An asparagine in a loop of the target, a DUF5666 domain-containing protein from Flavobacterium, lay at the centre of the site covered by an 82-residue helical minibinder. Mutations were tried in rounds, each on the best design so far, called the template. All structures and binding effects described here were predicted by computation, and none was measured.

Target sequence: MKKVLVLLVFFAFAETFAQDTISTKVITNFIGKDKFVKGKVVGVRKSTETNLITLNIDVAFPNNIFSVVVSEKLLNRLKIDYNKLKDKNIVVKGVIVNGKESGGLPSIINPQKFAIVK

Starting binder: SFEEKLYEIERKARKALKKLIKLLKKEKRSIVRAHIKSAIQQLRDALESVKELLRTGGANEEIIEDLQEIVINGEETVEEYA

Predicted starting complex, target first:
């Protein structure tokens, strides 16, 4: 009885997020597609050349699999300090590109939506 | 009204789009070009959505807010690289 009730509650919450959001595990299946992607920020780097901020999601350098590239202006508008993003779970929306411009891995560059999630 | 908001979104999106196309022509850094191209595509998609919504009358508050956010992001991208 309790086992079934707990599964129904978790299923309801997971179903709400899963219908519109993909994980980084399947990221290569969606190159060229505009998607919500959920994951954990495991690396943060600000470029001294461009001042753009690169977030490695789920897997850290050197085995990284997916990155998000954002401006400080976008993060400041959202009241997010990029120095505090490591270990946060995020959801981003944008076109997944093959990432030639961002280190040769799948990326979302200048996302349409960006949010920290719990 | 939603129609008034759609026309304002269109005006701002076209203005930002024109500026971003100019900036892209002179930008050499590949990641910055990708940043600008992303905003350009978002604005083009937004303009197509505005056209369809004006034709059908199908706008709602959530759609308007999403379109406004695309415009704001495009305008911020202009400011960053102007």

In the starting model, that asparagine, N110, formed hydrogen bonds with binder H35, S38 and Q42 on helix 2 and N73 and T77 on helix 3. Binder I31 and H35 rested on a largely nonpolar target patch around L52, V69 and I109. Along helix 3, binder D66 and E69 formed salt bridges with target K113, as did binder E76 with target R77.

## Round 1: E76→M

With E76→M, on helix 3, predicted binding was weaker. The glutamate had formed a salt bridge with target R77, whereas methionine lay against target K73, L74 and R77. The added packing apparently did not repay the lost charge pair. Binder E69 and N73 also lost their bonds to target K113 and N110, respectively, and the template was retained.

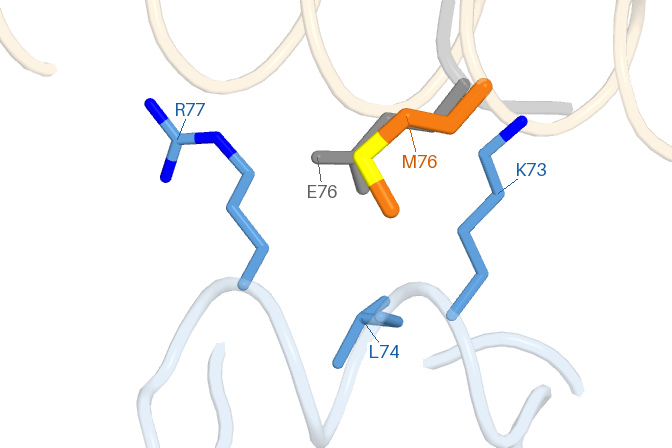
Binder E76→M, with the old side chain in gray, the new one in orange, and target K73, L74 and R77 in blue. Throughout, dashed lines are the polar contacts of just the one model drawn; only those that persist from model to model count as bonds in the text.

## Round 2: Q41→R

Q41→R, on helix 2, left predicted affinity about the same. The glutamine had no persistent partner, while arginine reached target V95, and binder R29 and Y81 gained hydrogen bonds to the target backbone. These extra contacts brought no evident benefit, and the mutation was not kept.

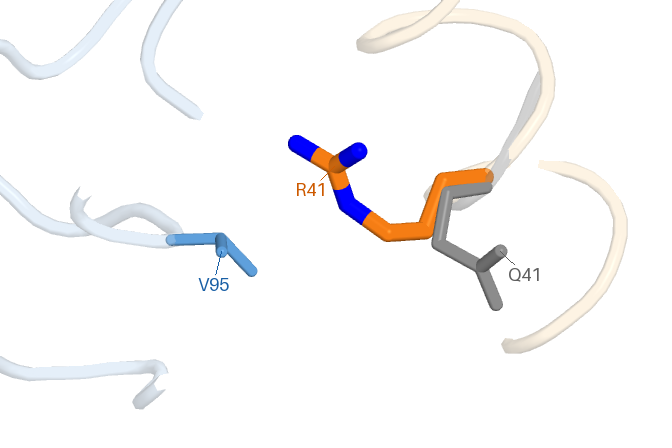
Binder Q41→R beside target V95.

## Round 3: A39→Q

The helix 2 variant A39→Q was predicted to bind about as tightly as the template, which stayed in place. Alanine had only grazed target N110, and glutamine formed a hydrogen bond with it. Nearby, however, binder H35 lost its backbone hydrogen bond with N110 and its contact with target V70 and I109, so gains and losses may have cancelled.

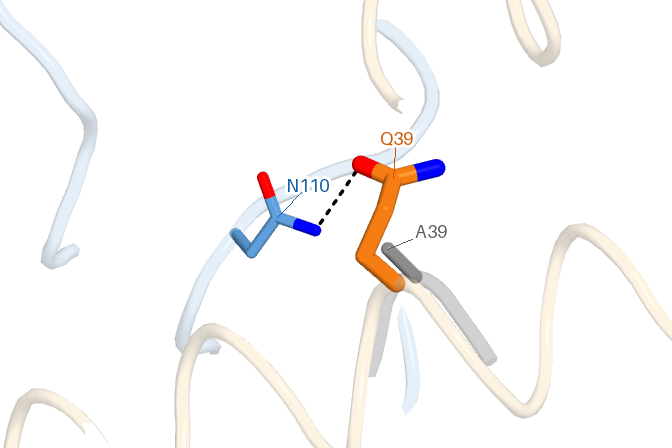
Binder A39→Q next to target N110.

## Round 4: Q42→R

Predicted affinity was lower after Q42→R on helix 2, and the mutation was dropped. Like glutamine, arginine bonded to the backbone of target N110 and leaned on Q112, so the contacts did not explain the result. A positive charge may be unwelcome near target K113.

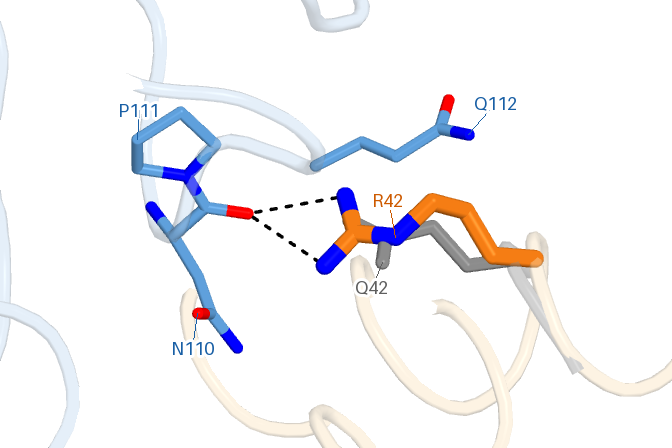
Binder Q42→R with target N110, P111 and Q112.

## Round 5: S38→D/Q42→A

S38→D/Q42→A made the design far less likely to bind, by the model, and it could not be placed reliably on the target. Both original helix 2 residues had formed hydrogen bonds with the target backbone, serine at I109 and N110 and glutamine at N110. Neither new side chain can ordinarily donate such a bond, a plausible cause, although the two effects were not separated.

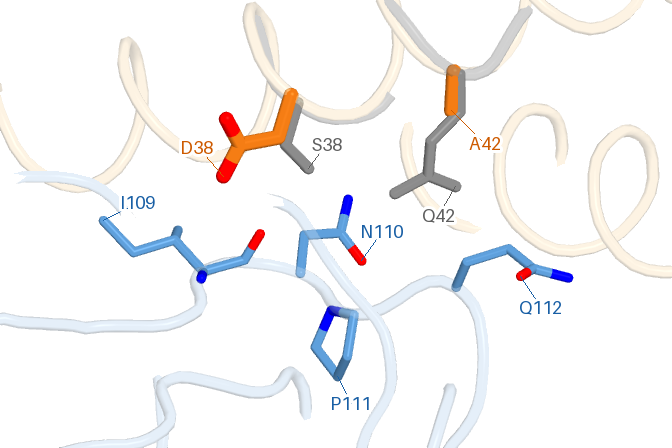
Binder S38→D/Q42→A laid onto the template's pose, with target I109, N110, P111 and Q112.

## Round 6: H35→N/N73→Y

For H35→N/N73→Y, predicted binding was much weaker, and no dependable binding geometry emerged. On helix 2, histidine had covered target L52, V70, S71 and I109, and both it and binder N73 on helix 3 had bonded to target N110. Shrinking one side chain while enlarging the other may have spoiled the fit, but neither could be blamed alone.

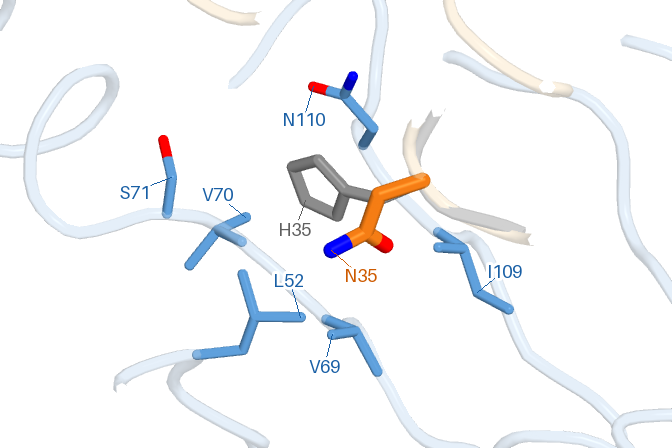
Binder H35→N laid onto the template's pose, among target L52, V69, V70, S71, I109 and N110.

## Round 7: E76→P

The modelled interface deteriorated sharply with E76→P. Proline gave up the salt bridge to target R77 and merely brushed target K73. It also lacks the backbone NH that a helix relies on, and distortion of helix 3 could explain why binder H35 and N73 lost hydrogen bonding to target N110.

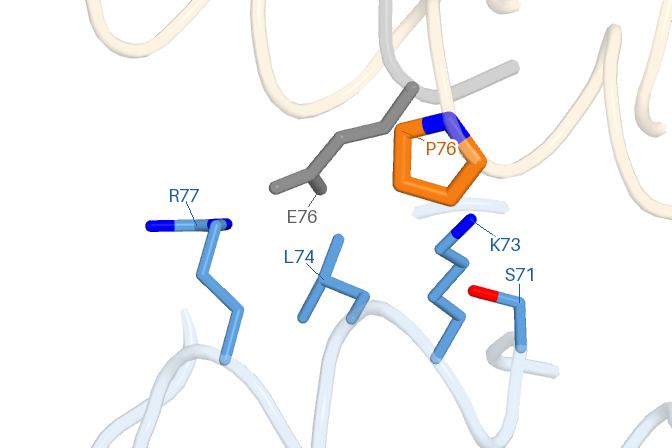
Binder E76→P near target S71, K73, L74 and R77.

## Round 8: S30→Q/S38→W

The helix 2 variant S30→Q/S38→W was predicted to bind more weakly. Glutamine settled against target E101, which serine had scarcely reached. Tryptophan covered target V95, V97 and I109, but the hydrogen bonds from binder S38 to the target backbone disappeared, and binder H35 lost its contact with I109 and a hydrogen bond to N110. The large ring may have unsettled its neighbours, though it was not tested alone.

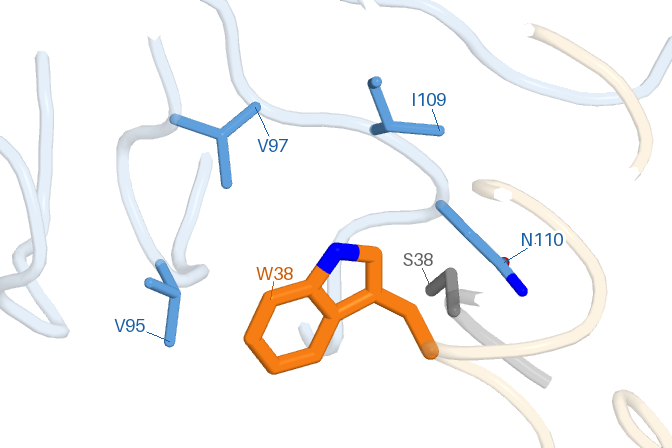
Binder S38→W with target V95, V97, I109 and N110.

## Round 9: E76→K

After E76→K, predicted affinity was far lower, and the binder's position became uncertain. Lysine put a positive charge where glutamate had paired with target R77, close to target K73, probably turning attraction into repulsion. The starting design remained the template.

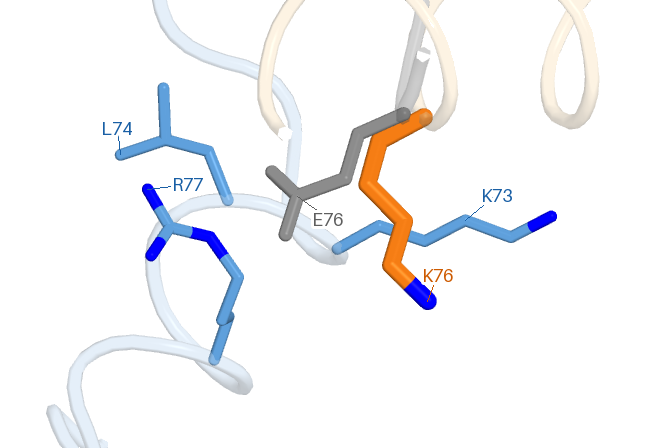
Binder E76→K with target K73, L74 and R77.

## Round 10: I70→V/N73→W

By the model, the helix 3 variant I70→V/N73→W was much less likely to bind. Valine hardly reached target Q112, on which isoleucine had rested. Tryptophan kept a hydrogen bond to target N110, added one to the backbone of P111, and pressed against L74, P111 and Q112, while binder H35 lost a hydrogen bond to N110. Crowding at the target loop was possible, but the contacts did not readily explain so large a decline.

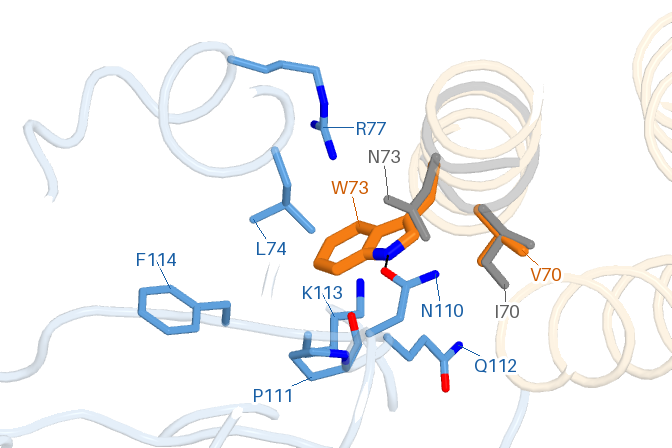
Binder I70→V/N73→W, with the template laid onto the new pose, near target L74, R77 and N110 through F114.

## Round 11: H35→F

With H35→F, predicted binding was stronger, and the variant became the template. Phenylalanine kept the histidine's packing partners and its backbone hydrogen bond with target N110, gave up the other hydrogen bond to that residue, and additionally reached target V69. A nonpolar ring probably suited this hydrophobic patch better. Elsewhere, binder R29 and E80 gained hydrogen bonds to target E49 and N51, respectively, while binder E69 lost its salt bridge with target K113.

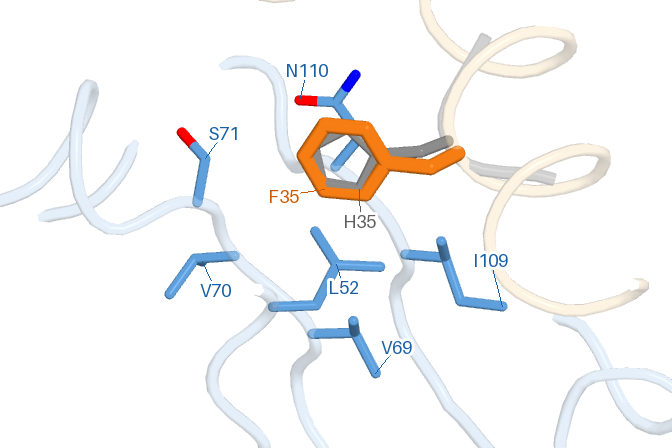
Binder H35→F among target L52, V69, V70, S71, I109 and N110.

## Round 12: E4→D/A39→G

The modelled interface improved with E4→D/A39→G, and both mutations joined F35 in the template. Position 4, on helix 1, had no lasting target contact in either form, and glycine, like alanine, only skimmed target N110. Binder N73 switched its hydrogen bond from N110 to target R77, and binder T77 also released N110. These changes did not clearly account for the gain, and neither mutation could be credited separately.

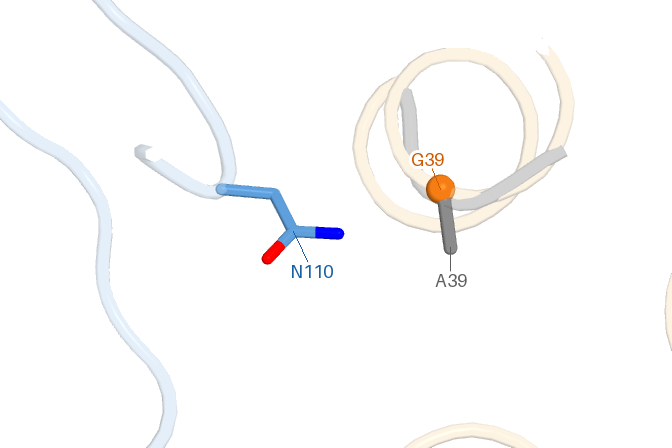
Binder A39→G next to target N110.

## Round 13: F2→L

F2→L made no appreciable difference to predicted binding and was not adopted. Neither side chain at this helix 1 position engaged the target consistently, in keeping with a site outside the interface.

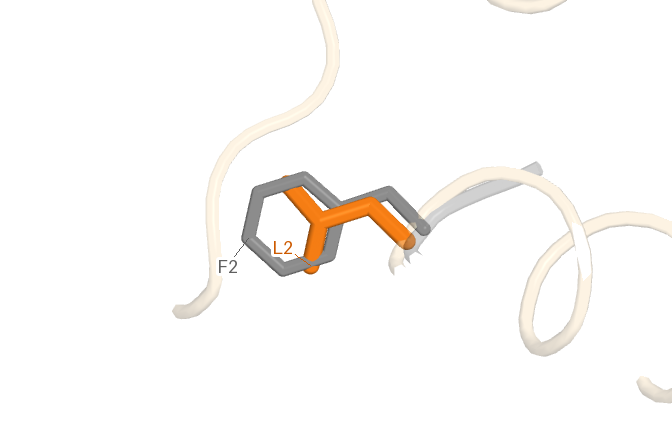
Binder F2→L, with no target residue near enough to be drawn.

## Round 14: N60→D/E80→H

N60→D/E80→H gave a design predicted to bind more weakly than the template. Position 60, in a binder loop, made no stable target contact before or after. On helix 3, histidine still touched target N51 and K73 but lacked the glutamate's hydrogen bond to the former and salt bridge with the latter. Binder E69 also traded target R77 for K113. The loss at position 80 seemed the likelier cause, though it was not isolated.

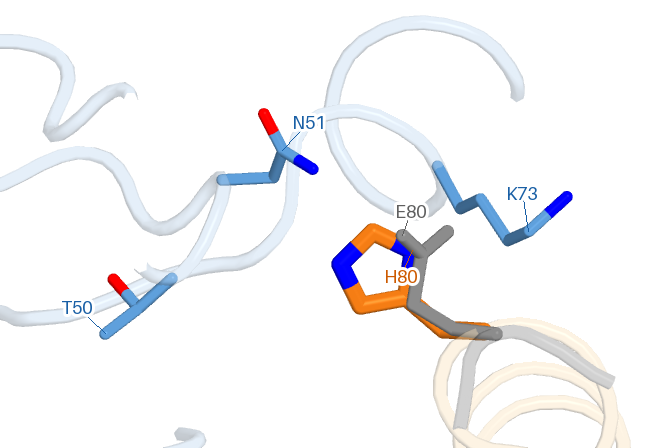
Binder E80→H with target T50, N51 and K73.

## Round 15: F35→H

Predicted affinity was lower with the reversion F35→H. Histidine retained contact with target L52, S71 and N110 but not V69, V70 or I109. Binder N73 regained its hydrogen bond to N110, evidently without making up the difference. The result again suggested that nonpolar coverage of the patch mattered, and F35 was kept.

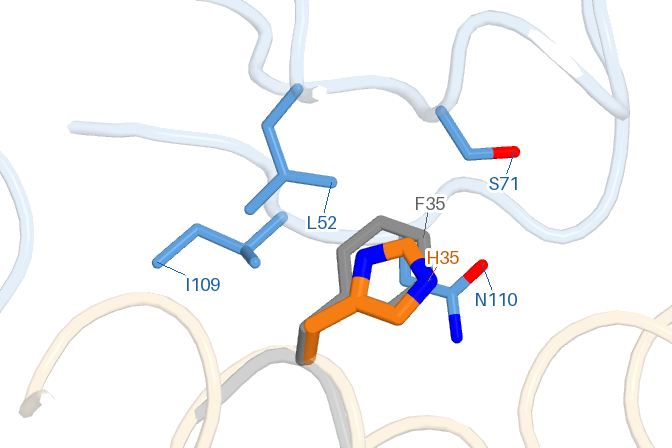
Binder F35→H, with the template laid onto the new pose, beside target L52, S71, I109 and N110.

## Round 16: F35→H/E76→A

Under F35→H/E76→A, the modelled interface deteriorated greatly. Histidine fell short of target V69 and I109, and alanine touched target R77 without a salt bridge. Binder E69 and N73 also lost their bonds to R77, and binder E80 its salt bridge with target K73. Because F35→H alone had cost less, the further decline pointed to removal of the glutamate.

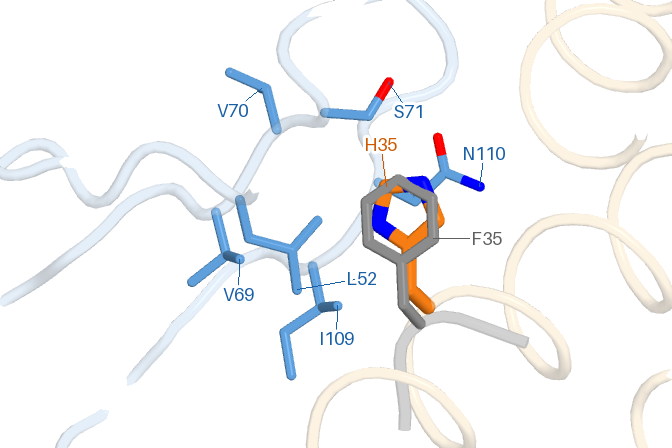
Binder F35→H among target L52, V69, V70, S71, I109 and N110.

## Round 17: F35→N

F35→N left the design less likely to bind, by the model, and was discarded. Asparagine held on to target N110, including the backbone hydrogen bond, but lost L52, V69, V70, S71 and I109. It was probably too small and polar to cover that surface.

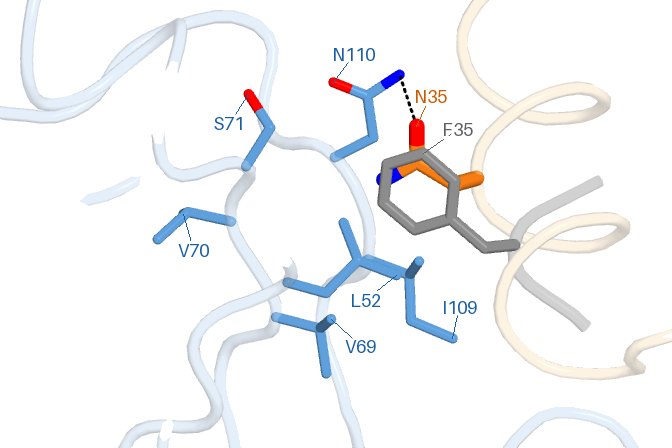
Binder F35→N with target L52, V69, V70, S71, I109 and N110.

## Round 18: E76→D

Predicted affinity was essentially unchanged by E76→D, so the template kept its glutamate. The shorter aspartate no longer packed against target R77, yet preserved the salt bridge with it and the contact with target K73. Set beside the other substitutions here, this suggested that negative charge mattered more than length.

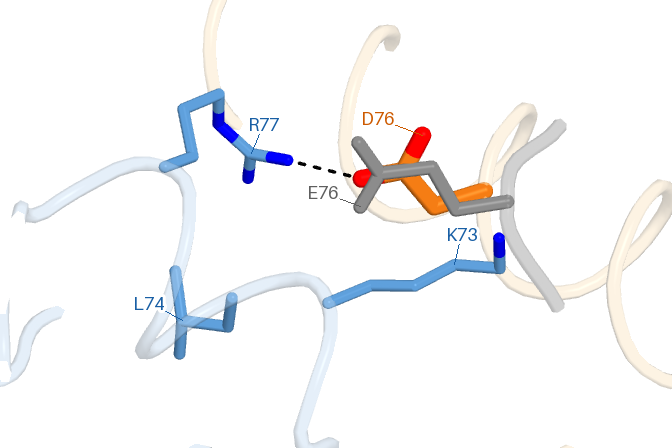
Binder E76→D beside target K73, L74 and R77.

## Round 19: S38→H/I70→S

The variant S38→H/I70→S was predicted to bind about as well as the template and was not carried forward. Histidine rested on target I109 in place of the serine's hydrogen bonds to the target backbone. At binder position 70, a hydrogen bond to target Q112 replaced packing, and binder D66 also bonded to Q112. These polar gains may have offset the loss at position 38.

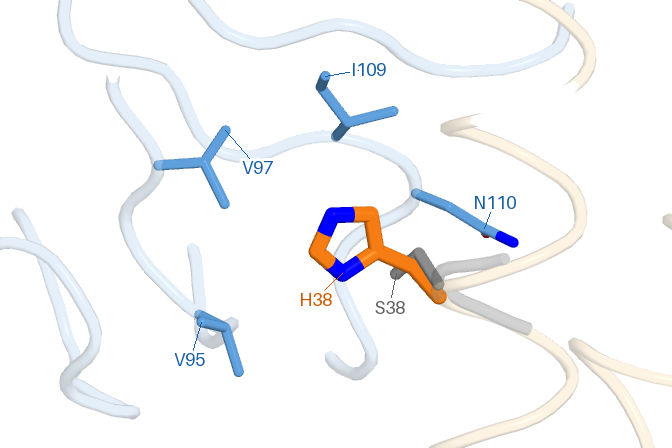
Binder S38→H with target V95, V97, I109 and N110.

## The resulting design and the target's preferences

The best design was the template from round 12, carrying E4→D/H35→F/A39→G. Its predicted binding was far stronger than that of the starting binder, and its interface was modelled with confidence.

Final binder: SFEDKLYEIERKARKALKKLIKLLKKEKRSIVRAFIKSGIQQLRDALESVKELLRTGGANEEIIEDLQEIVINGEETVEEYA

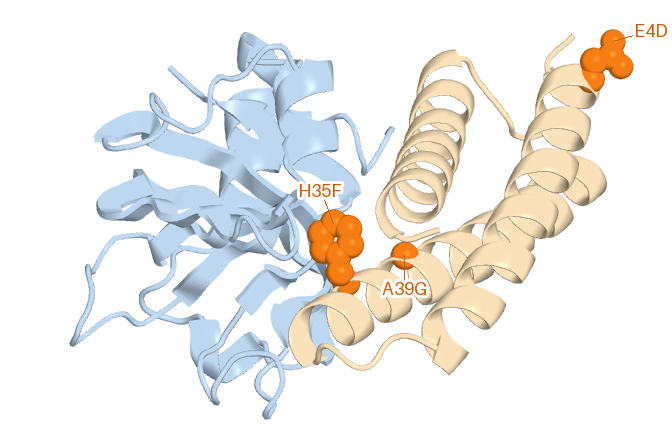
The final complex, with the target in pale blue, the binder in pale orange and the side chains that differ from the start as orange spheres.

On binder helix 2, the predictions favored a nonpolar aromatic ring at position 35, where phenylalanine covered the target patch around L52, V69 and I109 better than histidine or asparagine. Beside it, binder I31 added hydrophobic packing, and S38 and Q42 offered neutral hydrogen-bonding side chains to the target backbone at I109 and N110. Histidine at 38 was tolerated together with serine at 70, and glycine at 39 was favored together with aspartate at 4.

On helix 3, the predictions favored acidic side chains facing the target's basic residues. The evidence was clearest at position 76, where glutamate or aspartate paired with target R77, and more tentative at 80, opposite target K73. Binder D66 and E69 supplied further salt bridges but were never varied.

The predictions argued against neutral, positive or helix-breaking residues at 76, a small polar residue at 35 and arginine at 42. Paired mutations also cautioned against large aromatics at 73 and against aspartate or tryptophan at 38. Extra contacts alone did not reliably raise predicted affinity, and the favored binder combined a ring on the hydrophobic patch, hydrogen bonds to the loop backbone and negative charge along the basic helix.